# Antibody edits against a Dyadobacter DUF2442 domain-containing protein

Target sequence: MNPRVKKIISVKPFVITALWSDNQMRMIDFGVFLAEYFQKEDTVFFKILQPETFSKAKSDGRTIYWDNVTEMLDYDGKPIPAPLDFDPDVLFDLSQLV

Starting antibody Fv, numbered sequentially along each chain: VH: QVQLVQSGAEVKKPGASVKVSCKASGYTYTNYLIHWVRQAPGQGLEWVGWILMDYGVYFYAQKFRGRVTMTRDTSISTAYMELSRLRSDDTAVYYCARDEEESSADYFPYWGRGTLVTVSS VL: QAVLTQPPSVSGAPGQRVTISCTGSSSNIGPGGSVHWYQQLPGTAPKLLIYGNSKRASGVPDRFSGSKSGTSASLAITGLQAEDEADYYCQSIEDSTLTWVFGGGTQLTVL

A model of the two together, with the target as the first chain:
Amino acid sequence: MNPRVKKIISVKPFVITALWSDNQMRMIDFGVFLAEYFQKEDTVFFKILQPETFSKAKSDGRTIYWDNVTEMLDYDGKPIPAPLDFDPDVLFDLSQLV
Amino acid sequence: QVQLVQSGAEVKKPGASVKVSCKASGYTYTNYLIHWVRQAPGQGLEWVGWILMDYGVYFYAQKFRGRVTMTRDTSISTAYMELSRLRSDDTAVYYCARDEEESSADYFPYWGRGTLVTVSS
Amino acid sequence: QAVLTQPPSVSGAPGQRVTISCTGSSSNIGPGGSVHWYQQLPGTAPKLLIYGNSKRASGVPDRFSGSKSGTSASLAITGLQAEDEADYYCQSIEDSTLTWVFGGGTQLTVL
């Protein structure tokens, strides 16, 4: 099983350095990963490619997520804010040792 | 609400070691860093390193590698910083500081009151 | 020796505006970098004032503001008050060494 993101150490648009569950520090360049979305203004990925939004990255000890970037439907079918998160195995595959 | 309570002042001779403690209290998990920052009399702030309370992983400023050891005891929510082979220019107030939990560890919203370590020859 | 450069001192009269500069490099304050500011009253620990370049910490009045341009940052204090007399530090992360770095500090005197 691949390591998981344990603790975010630094966030700099658009690079995140984190401590992983294997006790290694790894970085992910989201600017490279999501490069095609810098000009796709109607996507949720474009939203996190704004410096002020990107800086609000969080980790739950498993992945990296941003609160209130996506939508989900409530019980009545109305849209409410939801987080954007990533598959931890995708994050690991993109990561580079520091 | 989050409080960092540090051990009392220390007076040491050159060549000795000192171990400073920092007890965290308030509502929190152990998934946070305790940073150590020192301030010599009349001088600015200097970062020493950090320890992750959860697993005891640590990272030191290059200047202190080989002389500093950071440890923790999660059962009492306490971090320690030990500095060996003390010199007179190690005289400083040693602060512990804590990050936000889930967020980036870029900055320090919580600080202890500091521990004065005096190294007199 | 400080990676981030601040003026050693600034002064202003009550009610006036002062600014404190913090100059770094592309590997700390540059594009995407974040600058944080701390106030240290005499005999006390530093207190977070501004984080993420311009966000005020809880309880910090809006007369304190931060900004960043290029490799420099600025802390502005308007409506200067006697209790603002303190030392002020900027802080960032040096990417090349993954080091938390502080400015040399600025002593603010209120006349």

The structures and binding effects described here are computed predictions, not laboratory measurements.

## Heavy-chain D106E

Heavy-chain D106, in CDR-H3, only grazes target I9, S10 and V11. What does lengthening it to glutamate do?

Predicted affinity is higher, so this variant becomes the parent, the design on which further edits are made. E106 rests against target S10 and hydrogen-bonds to the backbone of target V11, although some packing elsewhere is lost. The extra methylene probably brings the carboxylate within reach of that backbone.

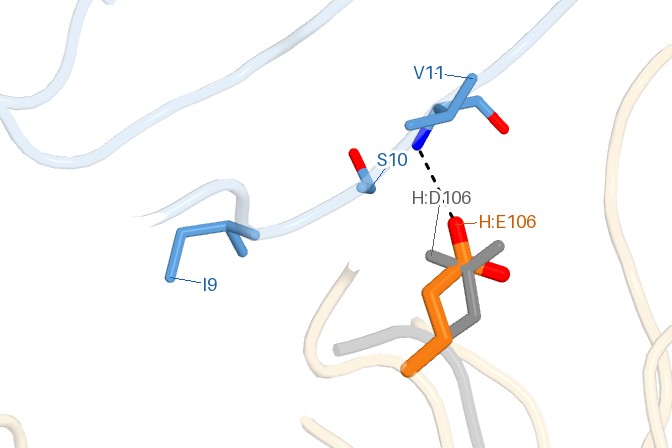
Heavy-chain D106E beside target I9, S10 and V11, with the old side chain gray, the new one orange and target residues blue. These views use one predicted model apiece and draw its polar contacts as dashes; the discussion ignores those that don't recur across predictions.

## Heavy-chain D99Y and light-chain W100N

Heavy-chain D99 in CDR-H3 forms a salt bridge with target K7, and light-chain W100 in CDR-L3 lies against target I9. How do tyrosine and asparagine fare in their places?

The variant scores far below the parent and cannot be placed reliably on the target. Losing the charge pair, the aromatic packing or both could be responsible.

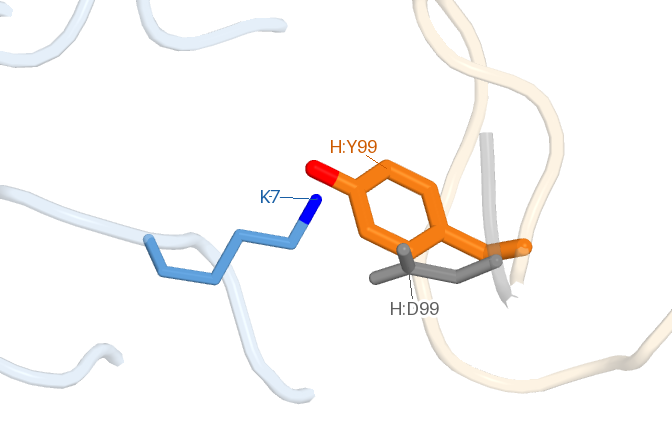
Heavy-chain D99Y near target K7, with the variant laid onto the parent's pose.

## Heavy-chain Y55G

Heavy-chain Y55, in CDR-H2, leans on target K6. What happens when glycine removes its side chain?

Predicted affinity is about the same, and the parent stays. G55 makes no lasting contact, but the backbone of heavy-chain D54 now hydrogen-bonds to target K6, which may compensate.

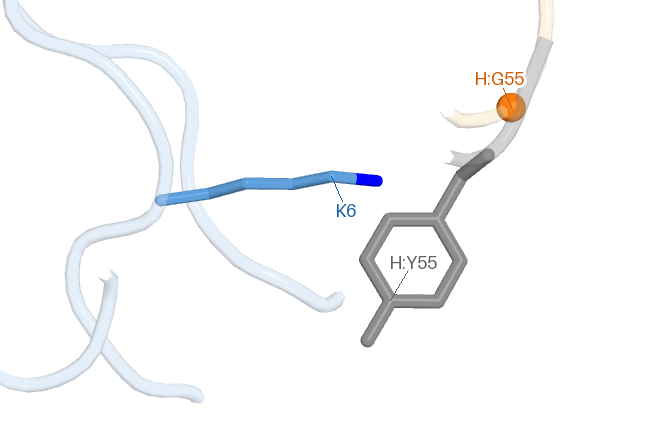
Heavy-chain Y55G beside target K6.

## Heavy-chain L52S and E106K

Heavy-chain L52 in CDR-H2 touches target L19, while heavy-chain E106 engages target S10 and V11. What follows from serine at 52 and lysine at 106?

The pair is predicted to destabilize the complex greatly, leaving no dependable binding geometry. Lysine cannot accept a hydrogen bond as glutamate does, and serine offers less packing surface, so either edit may contribute.

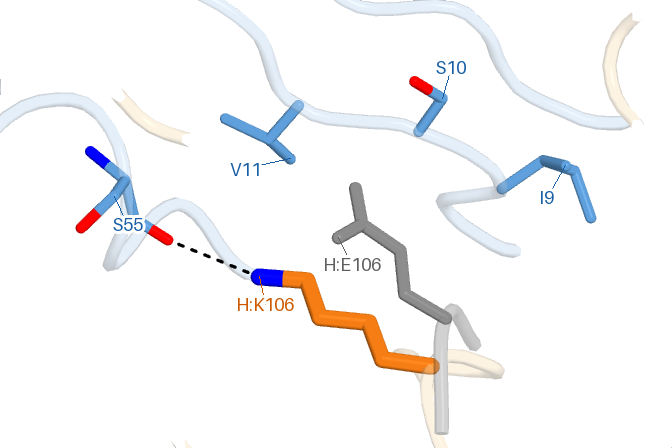
Heavy-chain E106K with target I9, S10, V11 and S55.

## Light-chain G32S

Light-chain G32, in CDR-L1, brushes target K12 and P13. Does serine make a difference?

The variant scores level with the parent and is set aside. S32 touches the same residues just as lightly, apparently adding little, and heavy-chain N31 loses its hydrogen bond to target K6.

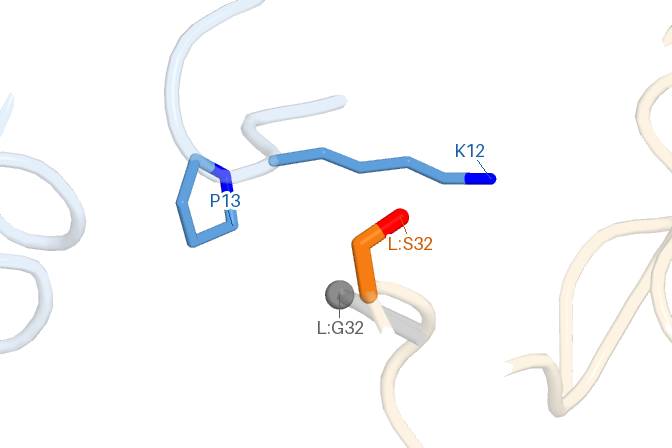
Light-chain G32S near target K12 and P13.

## Heavy-chain S104L

Heavy-chain S104, in CDR-H3, lightly touches target I8 through V11 and A57. How does leucine suit these largely nonpolar neighbors?

Predicted affinity is far lower, and the antibody's placement becomes uncertain. Light contact with so many neighbors may signal a tight space that leucine overfills.

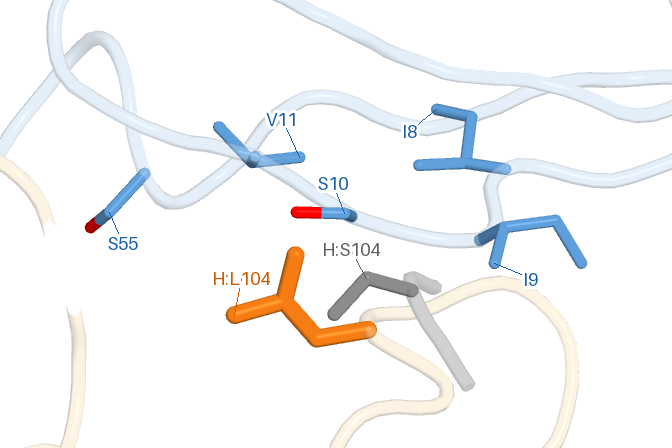
Heavy-chain S104L among target I8, I9, S10, V11 and S55.

## Heavy-chain S104V and light-chain G33K

Valine now replaces the same heavy-chain serine, and lysine replaces light-chain G33, a CDR-L1 residue that skims target K12. How does this combination compare?

It scores far below the parent, with no trustworthy structure for the complex. Branched valine may also crowd the site, or the new lysine may repel target K12; the effects cannot be separated.

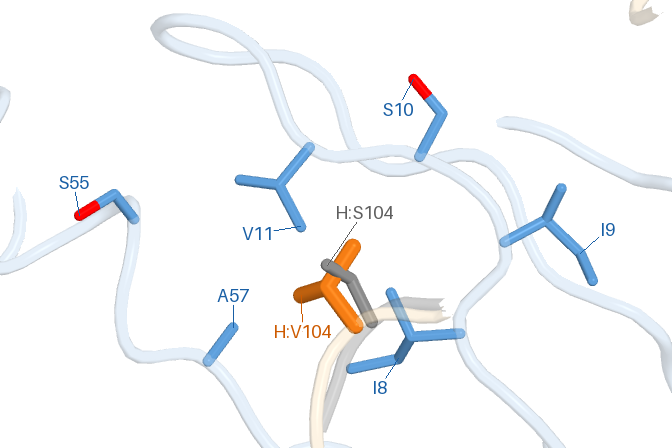
Heavy-chain S104V among target I8 through V11, S55 and A57.

## Heavy-chain L33Q and S104R

Heavy-chain L33 in CDR-H1 rests on target K7, and heavy-chain S104 borders target I8 through V11 and A57. What do glutamine and arginine bring?

Together they are predicted to destabilize the complex severely, and no clear binding mode emerges. Glutamine may share the blame, but every variant enlarging S104 has fared badly, which suggests limited room.

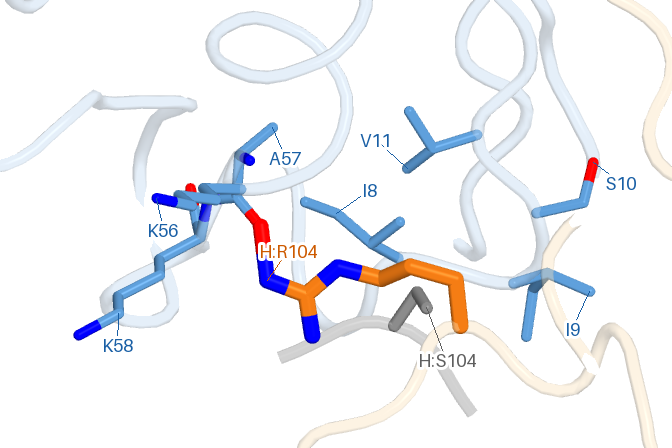
Heavy-chain S104R with target I8 through V11 and K56 through K58.

## Heavy-chain A105D

Heavy-chain A105, in CDR-H3, hydrogen-bonds backbone to backbone with target I8 and I9. Does changing its side chain to aspartate matter?

Predicted affinity is much lower, and the contacts cannot be read reliably. Backbone pairing probably holds this side chain close to nonpolar target residues, where burying a charge is costly.

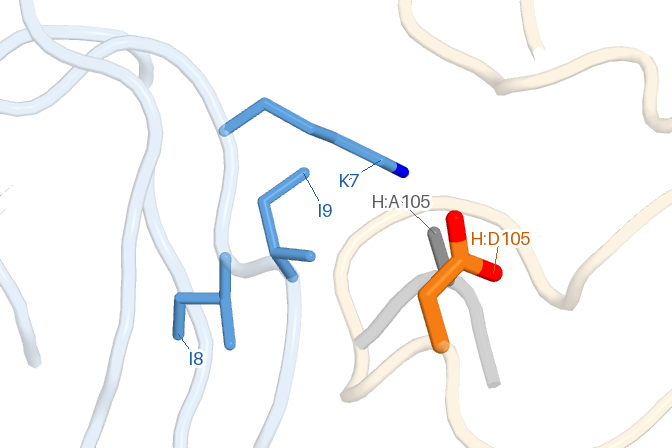
Heavy-chain A105D beside target K7, I8 and I9.

## Light-chain K55D

Light-chain K55, in CDR-L2, forms a salt bridge with target E52. What does reversing its charge do?

The variant scores above the parent and replaces it. D55 gives up that bridge and just reaches target K56. Elsewhere, heavy-chain D54 gains a salt bridge with target K6 and the light-chain S26 backbone bonds to target K12, while heavy-chain A105 loses its bond to target I9. An acid may suit this lysine-rich surface better than another lysine does.

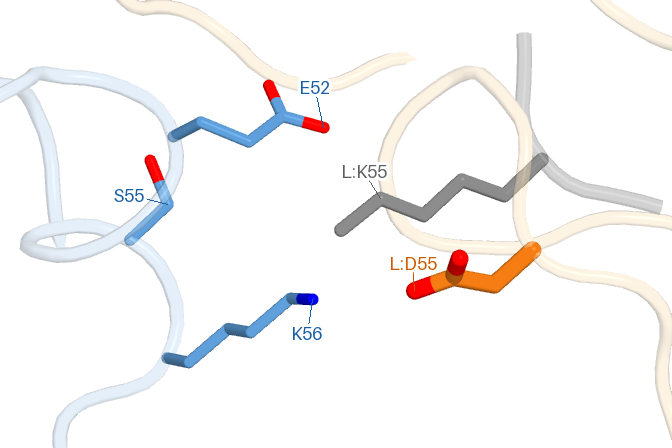
Light-chain K55D near target E52, S55 and K56.

## Light-chain G32M and W100I

Light-chain G32 grazes target K12 and P13, and light-chain W100 covers target I9. What is the net effect of methionine at 32 and isoleucine at 100?

Predicted affinity hardly moves, so neither edit is kept. M32 settles against target K12 and P13, whereas I100 has no steady partner. A gain may offset a loss, or both may matter little.

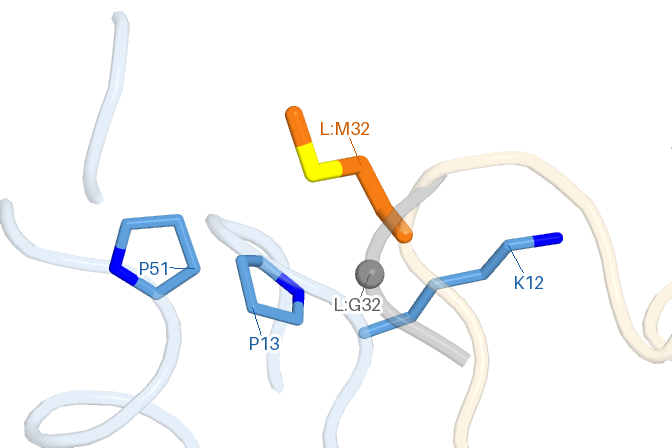
Light-chain G32M with target K12, P13 and P51.

## Light-chain N28D

Light-chain N28, in CDR-L1, makes faint contact with target K12. How does a negative charge fare here?

The variant scores about the same as the parent, which is retained. D28 finds no lasting contact, perhaps lying too far away for a salt bridge, and light-chain S26 loses its bond to target K12.

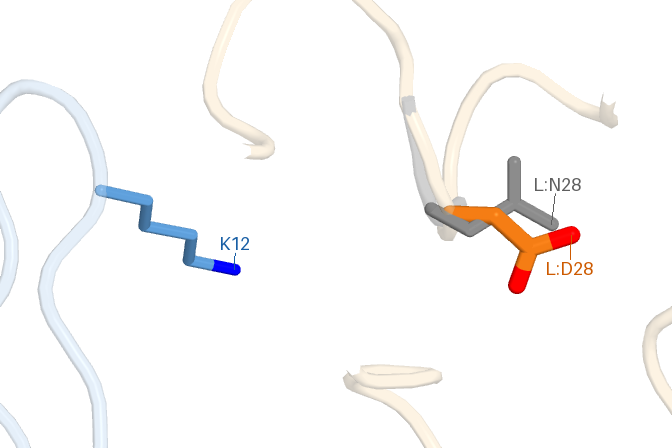
Light-chain N28D near target K12.

## Heavy-chain L52D

Heavy-chain L52 now lies against both target K6 and L19. What happens when aspartate takes its place?

The edit is predicted to stabilize the complex and is carried forward. D52 still touches target L19, while heavy-chain D54 loses its salt bridge with target K6. These contacts do not explain the gain, though general attraction to the nearby lysine might.

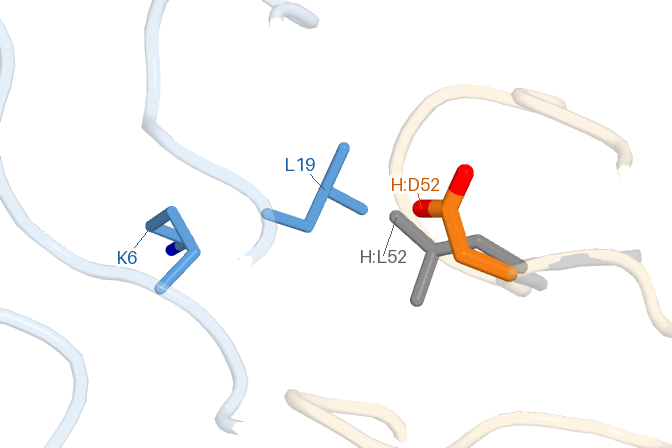
Heavy-chain L52D beside target K6 and L19.

## Light-chain S27Y

Light-chain S27, in CDR-L1, sits at the fringe of target K12. Does a large aromatic ring change anything?

Predicted affinity is essentially unchanged, and the parent stands. Y27 touches target K12 no more closely, suggesting that the ring stays mostly in solvent.

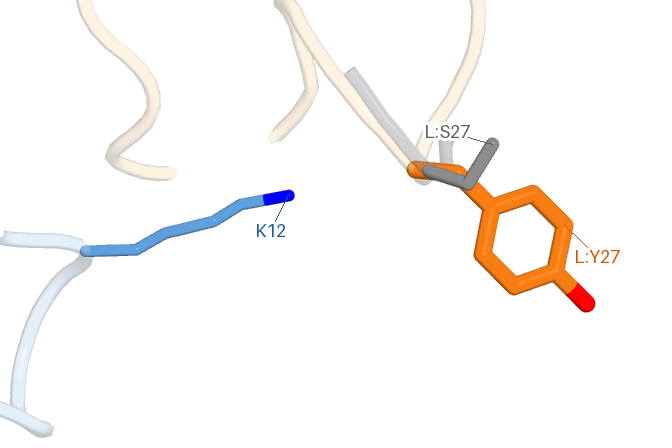
Light-chain S27Y near target K12.

## Heavy-chain Y55G and light-chain P31A

In this parent, heavy-chain Y55 contacts target K6 and N23, and light-chain P31 in CDR-L1 brushes target K12. What comes of trimming them to glycine and alanine?

The variant scores above the parent, and both edits are kept. G55 only skims its former partners, A31 lightly touches target K12 and P13, and heavy-chain D54 regains its salt bridge with target K6. Freer loops may settle more favorably. Y55G alone was neutral in an earlier parent and P31A has no separate test, so neither can take the credit.

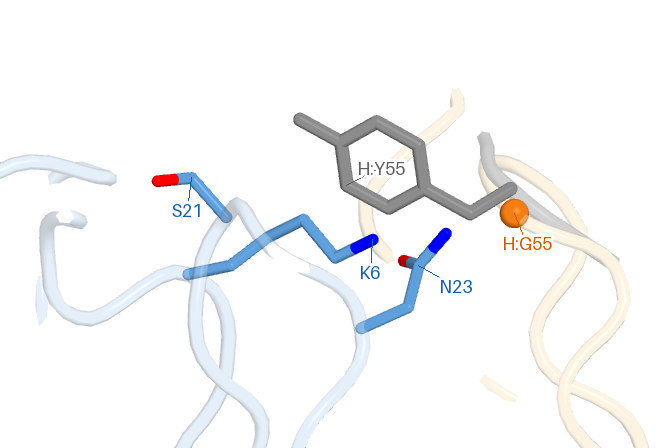
Heavy-chain Y55G with target K6, S21 and N23.

## Heavy-chain A105G

Heavy-chain A105 pairs its backbone with that of target I8. What if its methyl group is removed?

The variant scores on a par with the parent, so alanine stays. G105 keeps the same hydrogen bond, implying that the backbone does most of the work here.

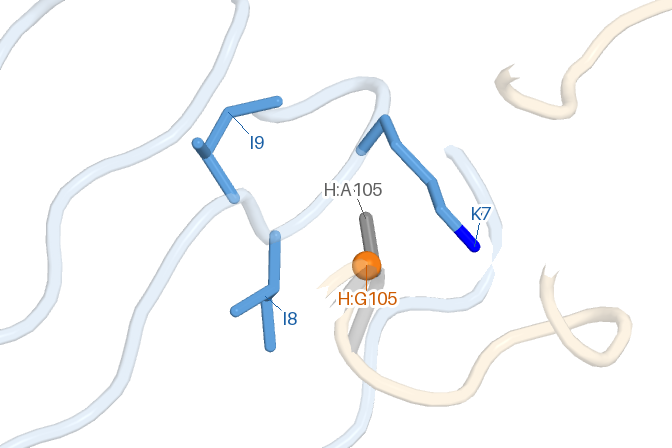
Heavy-chain A105G beside target K7, I8 and I9.

## Heavy-chain A105Y

What if the same heavy-chain alanine, bonded to the backbone of target I8, becomes tyrosine?

Predicted affinity is lower, and the edit is dropped. Y105 presses against target I8, I9 and V11 and hydrogen-bonds to the backbones of target S55 and A57. However, its own backbone pairing disappears, as do the contacts of heavy-chain S103 with target K7 and heavy-chain S104 with target I8. The ring probably earns its contacts by displacing the loop.

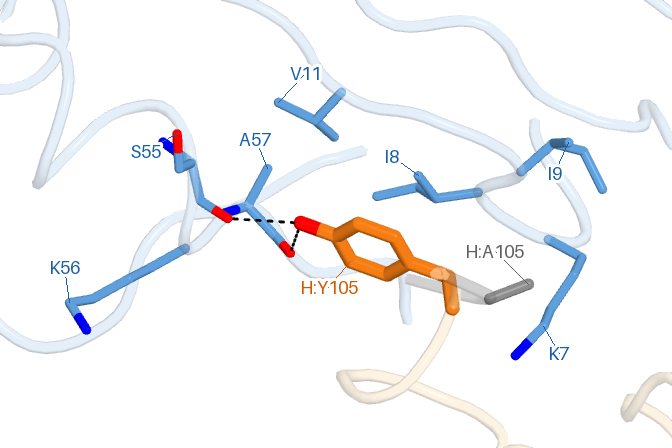
Heavy-chain A105Y among target K7, I8, I9, V11 and S55 through A57.

## What the predictions favor

The best design combines heavy-chain L52D, Y55G and D106E with light-chain P31A and K55D, and its predicted affinity is far higher than the starting antibody's.

Its sequence: VH: QVQLVQSGAEVKKPGASVKVSCKASGYTYTNYLIHWVRQAPGQGLEWVGWIDMDGGVYFYAQKFRGRVTMTRDTSISTAYMELSRLRSDDTAVYYCARDEEESSAEYFPYWGRGTLVTVSS VL: QAVLTQPPSVSGAPGQRVTISCTGSSSNIGAGGSVHWYQQLPGTAPKLLIYGNSDRASGVPDRFSGSKSGTSASLAITGLQAEDEADYYCQSIEDSTLTWVFGGGTQLTVL

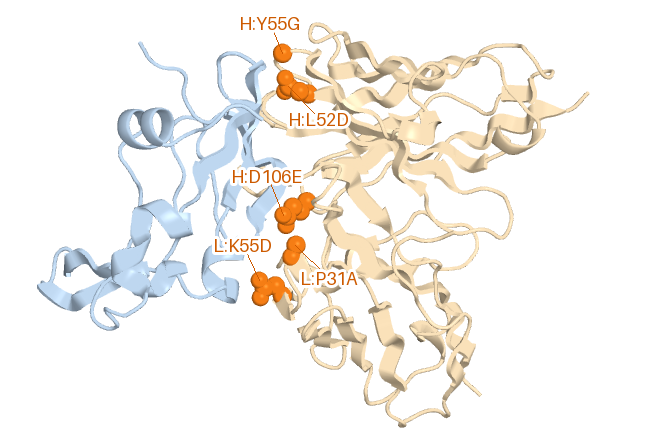
The whole final complex, with the target pale blue, the antibody pale orange and side chains that differ from the start as orange spheres.

The predictions favor a CDR-H3 fitted closely along the target strand from K7 to V11. Heavy-chain S104 and A105 appear to need small, uncharged side chains, with glycine also tolerated at 105. Acids flank them: heavy-chain D99 pairs with target K7, heavy-chain E102 bonds to target S59 and Y65, and heavy-chain E106 reaches the target backbone better than aspartate does.

Around this core, the predictions favor acids facing lysines. In the final model, heavy-chain D52 and D54 form salt bridges with target K6, light-chain D55 with target K56, and light-chain D95 with target K12. Nonpolar heavy-chain W50 and light-chain L98 and W100 cover target I9.

The changes to avoid are bulk at heavy-chain 104, and bulk or negative charge at heavy-chain 105. Removing the acids at heavy-chain 99 or 106 also looks risky, though that evidence comes from paired edits. Most CDR-L1 variants change little, and added contacts seem a poor trade when they disturb the backbone pairing of CDR-H3.